Editing a minibinder against an RNA polymerase sigma factor

The target is an RNA polymerase sigma factor from Actinomycetes, possibly a single domain of it.

Target sequence: MVTGGADEQITVLAMAAGRGDRAALAEFIEATQRDVWRLVAYLSDPACADDLTQETFLRAIGALPRFAGRSNARTWLFSIARRVVVDQIRYKTRRPRPAYVADLGEALGQARRGSRFEDIVEIRLLLDGLDEKRREALIFTQVLGLSYAEAAQICGSPIGTIRSRVARARDDLLRAAREGERAG

Starting binder: SEREEFLAYMRSDESWLPRLEEYIEKMEKRMAEAGLTDEEAAKKGISPKMLRAFLAEQQATLAQRWKNFQ

Predicted starting complex, target first:
């Protein structure tokens, strides 16, 4: 059973956008901006997420003509978003604003159903105590719902490494919850 | 197969969530008995509010994966 009907549609939109179809580009951004925002908010900081999202789409727009469809477009886009977070390029020093990116928040008002800003802050605070790579693997697979294979592709790590990181992150969280407090 | 691998991961994820929730409930009970607020626990590094936010995200993710699998 193919569960990725939305992922196939997103990939079709990305291919069309890469050929210069501006309506497809707008639809691609609208379909993916919420997920990109959530990804960069969890991996970095909700306060920076708007700027990091815009930078992600700036890079994606420049790369779309060369998107070959070897992976689904959502995974490809998330790889770009991860790189943006790693680079932590500040939007104040360079911040082009394509019209489609500027309109995204209003166009996707209903896309907020998945998580609230307050919940993201609480989850970030919880996860700050984890090793950075374990935190990342946990976020991709367990918060954002990527498969272990997709997370492995995005991180550039073997799938077994992603599995190990998630398992260890879970053990750390259970241990912390079991102990009930931090001895300081 | 990909189907068998998916189901194995789903079972692992599903079995982990009740374990996490059990520890959250124990923490909440101890805090209530001690009169400790969530804010005070959070300053010590971990609190039930933090854990429940994460649990809710995990539950929503699993539910969506099941819907997509069907």
């Amino acid at each position: 059973m193919v569960t990725g009907g939305a992922d196939e549609q997103i990939t079709v939109l990305a291919m069309a956008a890469g050929r210069g179809d501006r309506a497809a580009l707008a639809e691609f951004i609208e379909a993916t901006q919420r997920d990109v925002w959530r990804l960069v908010a969890y991996l970095s900081d909700p306060a920076c997420a708007d700027d990091l999202t815009q930078e992600t789409f700036l890079r994606a727009i420049g790369a779309l003509p060369r998107f070959a469809g070897r992976s689904n477009a959502r995974t490809w886009l998330f790889s770009i978003a991860r790189r943006v977070v790693v680079d932590q390029i500040r939007y104040k020093t360079r911040r082009p604003r394509p019209a489609y990116v500027a309109d995204l928040g209003e166009a996707l008002g209903q896309a907020r159903r998945g998580s609230r800003f307050e919940d993201i802050v609480e989850i970030r605070l919880l996860l700050d105590g984890l090793d950075e790579k374990r935190r990342e693997a946990l976020i991709f697979t367990q918060v954002l719902g990527l498969s272990y294979a997709e997370a492995a592709q995005i991180c550039g790590s073997p799938i077994g490494t992603i599995r190990s990181r998630v398992a260890r992150a879970r053990d750390d969280l259970l241990r912390a919850a079991r102990e009930g407090e931090r001895a300081g | 197969s990909e189907r068998e691998e998916f189901l194995a991961y789903m079972r692992s994820d599903e079995s982990w969530l009740p374990r996490l929730e059990e520890y959250i409930e124990k923490m909440e009970k101890r805090m209530a008995e001690a009169g400790l607020t969530d804010e005070e626990a959070a300053k010590k590094g971990i609190s039930p509010k933090m854990l429940r936010a994460f649990l809710a995200e995990q539950q929503a993710t699993l539910a969506q994966r099941w819907k997509n699998f069907q």

All structures and binding effects here are computed, not measured.

Round 1 changes N to E at position 68, in binder helix 3. The variant likely binds more tightly than the starting design. N68 rests against target T3, whereas E68 has no steady partner. Binder I46 picks up target E181, but the contacts offer no clear explanation. E68 is carried forward.

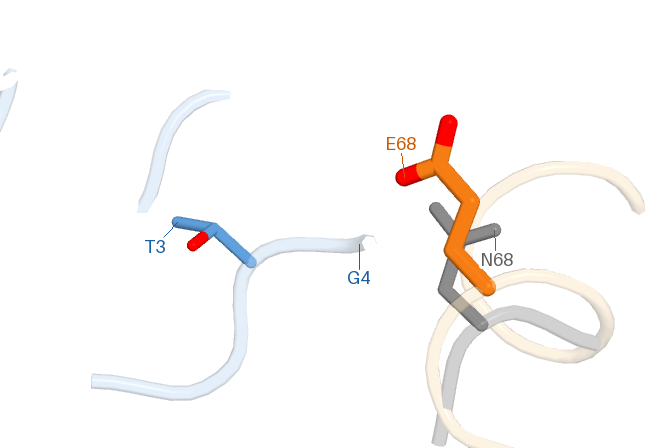
N to E at position 68 near target T3 and G4, with the old side chain gray, the new one orange and target residues blue. Only one of the repeated predictions is pictured each time, with dashes for its possible hydrogen bonds; a bond that most other predictions lack is treated as absent in the text.

Round 2 makes two edits in helix 1, Y to F at position 9 and R to H at position 19. Together they severely compromise predicted affinity. In the current lead, Y9 hydrogen-bonds to the backbone of target T141 and touches Q142 and Y148, while R19 lies against target L174. The variant cannot be placed reliably on the target. Losing the hydroxyl or the long arginine chain could be responsible, and both edits are dropped.

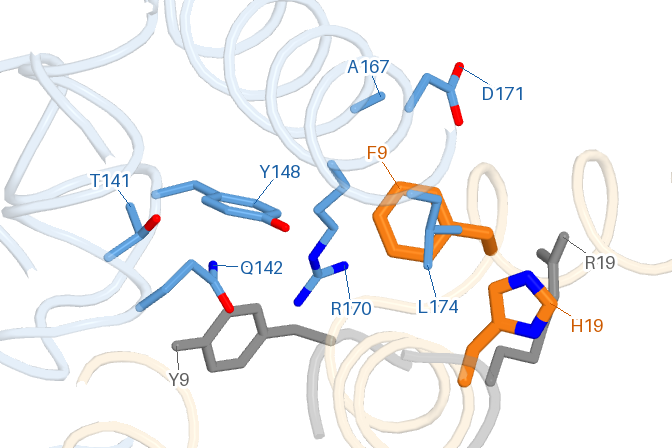
Y to F at position 9 and R to H at position 19, overlaid on the earlier pose, with target T141, Q142, Y148 and L174.

Round 3 changes W to M at position 16, also in helix 1. Modelled binding suffers badly. W16 covers target R170, L173 and L174, and with M16 no dependable binding arrangement emerges. A thin, flexible chain probably cannot replace the broad ring across these leucines and the arginine. W16 stays.

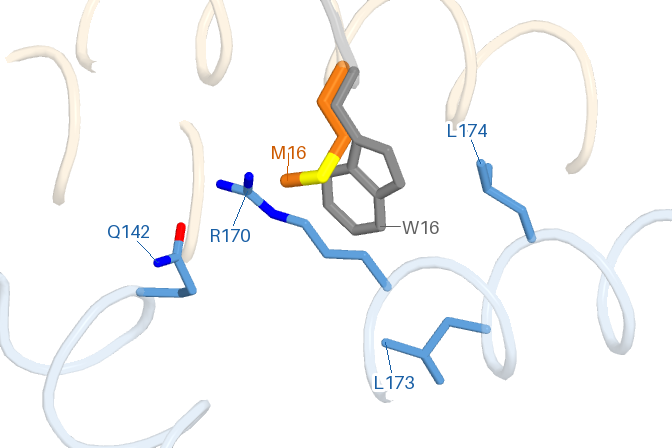
W to M at position 16, overlaid on the earlier pose, with target R170, L173 and L174.

Round 4 changes D to Q at position 13, in helix 1. This appears to leave predicted affinity higher. D13 forms a salt bridge with target R170, while Q13 hydrogen-bonds to both R170 and Q142. The longer amide can donate as well as accept hydrogen bonds, which may suit this polar spot better than a charge. Other contacts shift too, including a new salt bridge from binder R30 to target E181. Q13 joins the current lead.

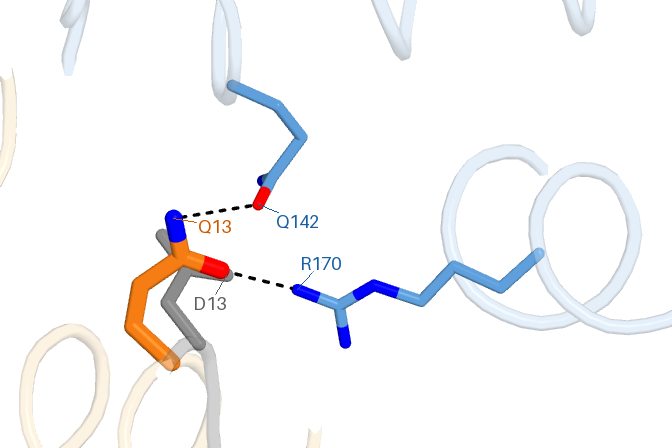
D to Q at position 13, with target Q142 and R170.

Round 5 changes I to Y at position 46, in a binder loop. Computed binding is much weaker. I46 sits against target L126, A176 and A177, but Y46 leaves that nonpolar patch and only grazes target E181. The ring is probably too large for the space. I46 stays.

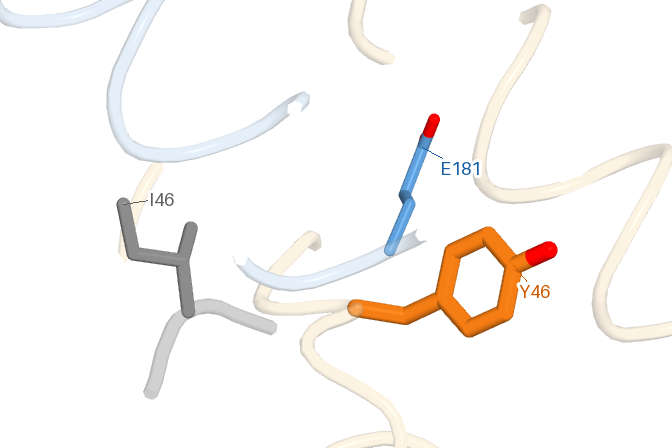
Position 46 as I and as Y, with the old binder overlaid on the new pose and target E181 drawn.

Round 6 changes T to I at position 61, in helix 3. If tested, the variant is expected to come out about level with the current lead. T61 hydrogen-bonds to the backbone of target V143. I61 has no hydroxyl and instead leans on target V143 and G145, so added packing may offset the lost bond. T61 is kept.

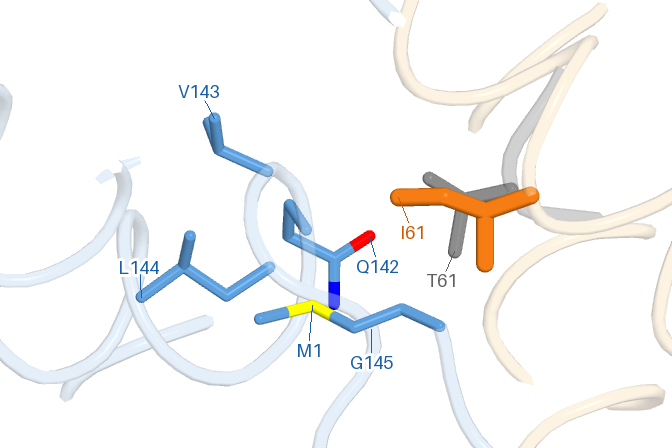
T to I at position 61, with target V143 and G145.

Round 7 changes E to F at position 57, in helix 3. The variant likely binds far more loosely than the current lead. E57 forms a salt bridge with target R38 and touches I123 and V143. F57 keeps I123 but loses the bridge and lies against the acidic target D119. Binder K49 also loses its salt bridge to target E122. A bulky nonpolar ring seems ill suited to these charged surroundings, and E57 stays.

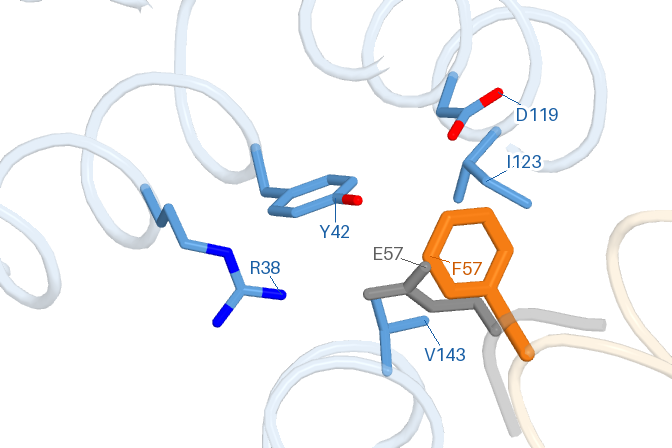
E to F at position 57, with target R38, D119, I123 and V143.

Round 8 changes I to W at position 46. The edit sharply cuts predicted affinity. W46 gives up target L126, A176 and A177 and merely brushes G180 and G184, and the salt bridge from binder R30 to target E181 disappears. Both aromatic replacements leave the patch, suggesting that it needs a compact side chain. I46 is again kept.

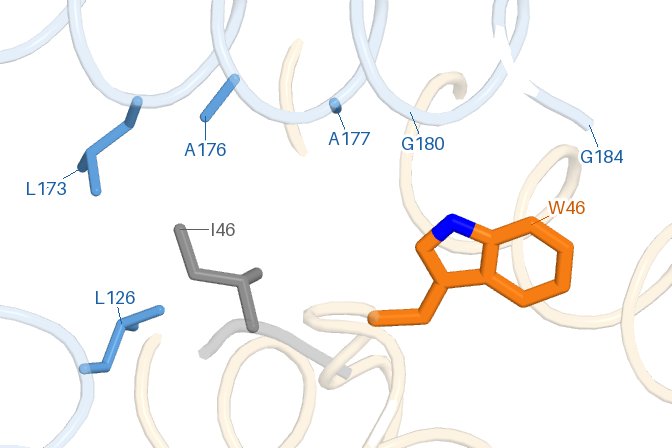
I to W at position 46, with target L126, A176, A177, G180 and G184.

Round 9 changes E to R at position 68. Modelled binding is essentially unaffected. E68 makes only glancing contact with target V2 and T3, and R68 ends up near the like charge of target R74. Tolerance of a charge reversal suggests a peripheral position. The current lead retains E68.

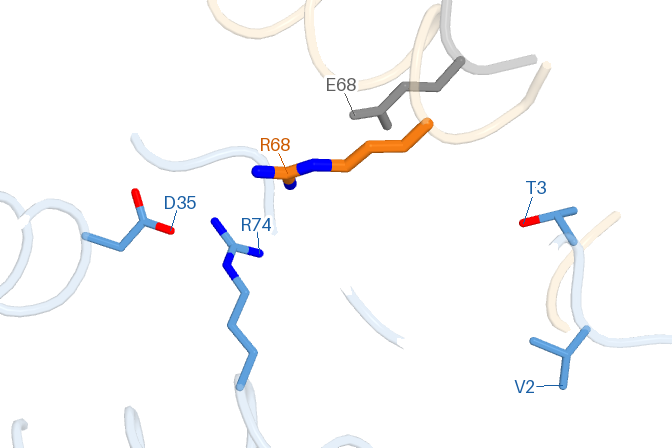
E to R at position 68, with target V2, T3 and R74.

Round 10 changes A to I at position 53, in helix 3. Predicted affinity comes out higher. A53 reaches only target I123, whereas I53 also meets D119 and E122. The larger side chain plausibly fills spare room along this target helix. Binder E57 gains a salt bridge to target R116, while binder K49 loses its bridge to target E122. I53 is carried forward.

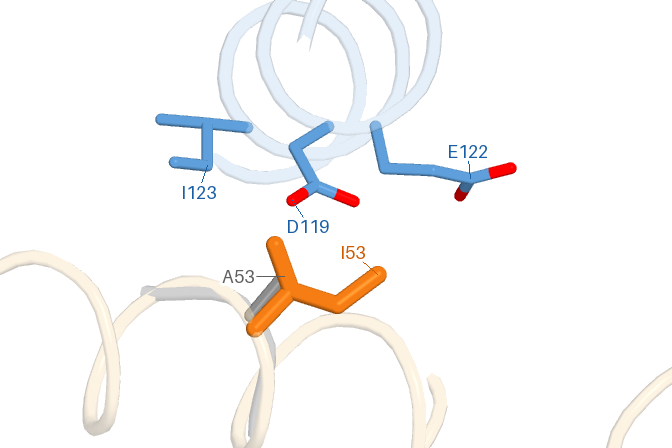
A to I at position 53, with target D119, E122 and I123.

Round 11 pairs Q to N at position 58 with T to V at position 61, both in helix 3. Computed binding is weaker. N58 touches target Q142 just as Q58 does, and V61 trades the hydrogen bond to the backbone of target V143 for simple contact. Since I61 loses that bond at no evident cost, its loss alone is an unlikely explanation. The shorter N58 or the smaller V61 may fit less well, but their effects cannot be separated. Neither is kept.

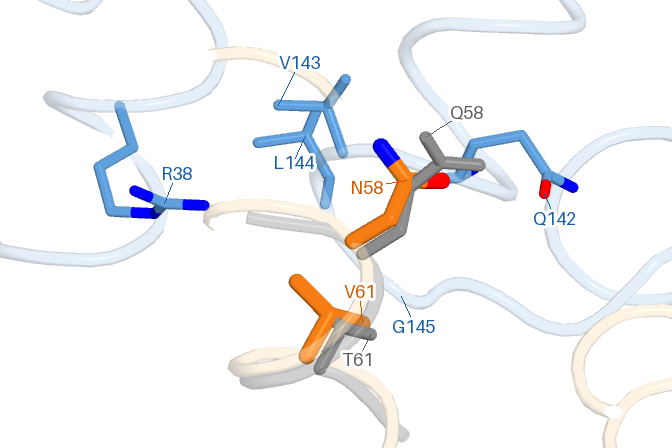
Q to N at position 58 and T to V at position 61, with target Q142, V143 and G145.

Round 12 combines R to K at position 65 with E to N at position 68, both in helix 3. In a test, this variant is expected to finish ahead of the current lead. K65 preserves the hydrogen bond that R65 makes to the backbone of target G145 and also nestles against that residue. N68 loses the contact of E68 with target T3. Elsewhere, binder Y9 regains its hydrogen bond to the backbone of target T141. Lysine may fit this target loop more closely, but neither edit can be credited alone, and round 1 favors E over N at position 68. Both are carried forward.

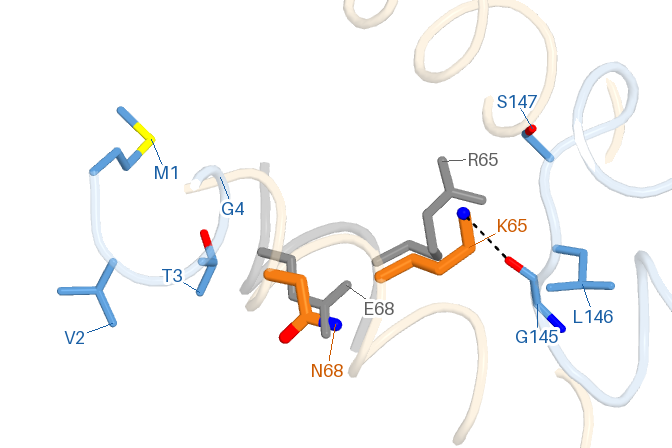
R to K at position 65 and E to N at position 68, with target T3, G145 and L146.

Round 13 changes E to A at position 33, in helix 1. The variant likely binds on par with the current lead. Neither side chain has a lasting contact with the target, which probably explains the indifference. E33 stays.

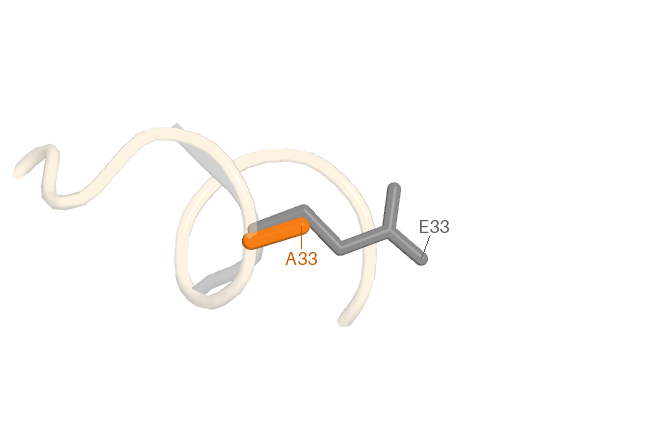
E to A at position 33, with no target residue close enough to draw.

Round 14 pairs S to D at position 12, in helix 1, with L to V at position 51, in helix 3. The pair reduces predicted affinity. S12 hydrogen-bonds to target Y148 and R170, and D12 keeps the Y148 bond while forming a salt bridge with R170. L51 spans target L126 and L173, but the shorter V51 reaches only L126. Binder Y23 also rearranges, losing target A177 and E181. Poorer packing may outweigh the new charge pair, although neither edit is tried alone. Both are dropped.

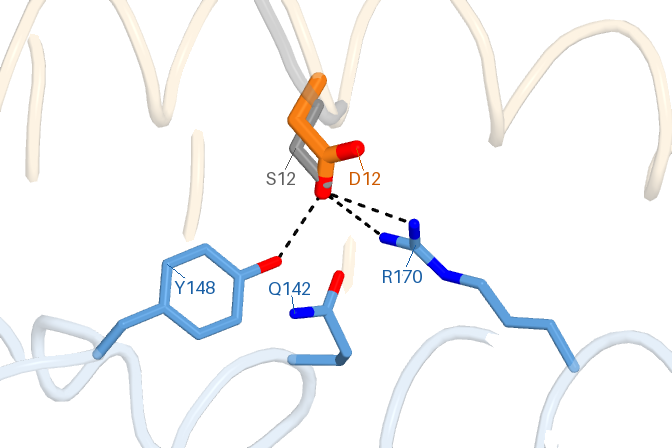
S to D at position 12, with target Q142, Y148 and R170.

Round 15 changes E to D at position 57. Modelled binding suffers greatly. D57 retains both the salt bridge to target R38 and the contact with I123, so the contacts do not account for the drop. Taken with round 7, this suggests that the length of glutamate matters and that charge alone is not enough. E57 stays.

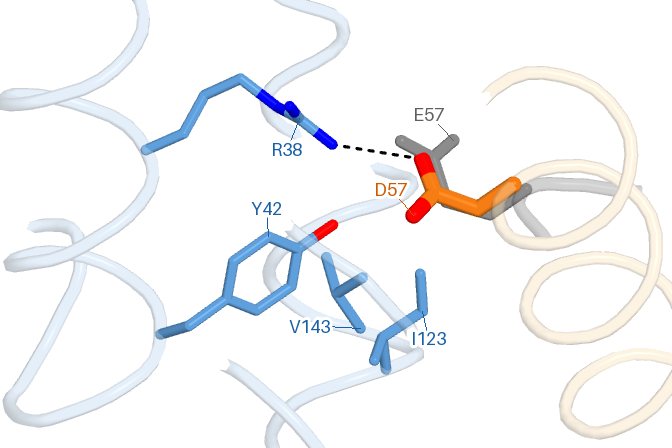
E to D at position 57, with target R38 and I123.

The best design overall comes from round 12 and is predicted to bind far better than the start, with a confidently modelled interface. It carries D to Q at position 13, A to I at position 53 and R to K at position 65, with position 68 back at its original N.

Final binder: SEREEFLAYMRSQESWLPRLEEYIEKMEKRMAEAGLTDEEAAKKGISPKMLRIFLAEQQATLAQKWKNFQ

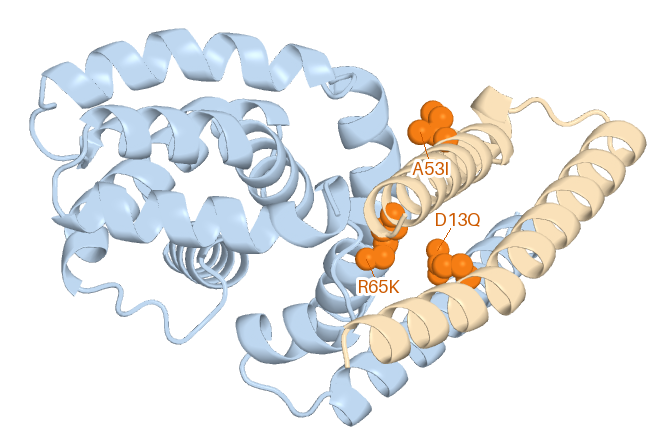
The final complex, with the target pale blue, the binder pale orange and side chains that differ from the start as orange spheres.

Along binder helix 1, the predictions favor a broad ring at position 16 over target R170 and L174, and an amide at position 13 linking target Q142 and R170. In the loop and helix 3, they favor compact isoleucine at position 46 against target L126, A176 and A177, isoleucine over alanine at position 53 beside target I123, and glutamate at position 57 facing target R38. Binder Y23 and F54 also make extensive contacts, though neither is varied. Y9, S12, R19, L51, Q58 and K65 belong to the favored design, but the evidence for them comes only from paired edits.

Position 33 tolerates alanine, position 61 accepts isoleucine as well as threonine, and position 68 shows no consistent preference. The predictions argue against aromatic rings at position 46, methionine at position 16, and either phenylalanine or the shorter aspartate at position 57.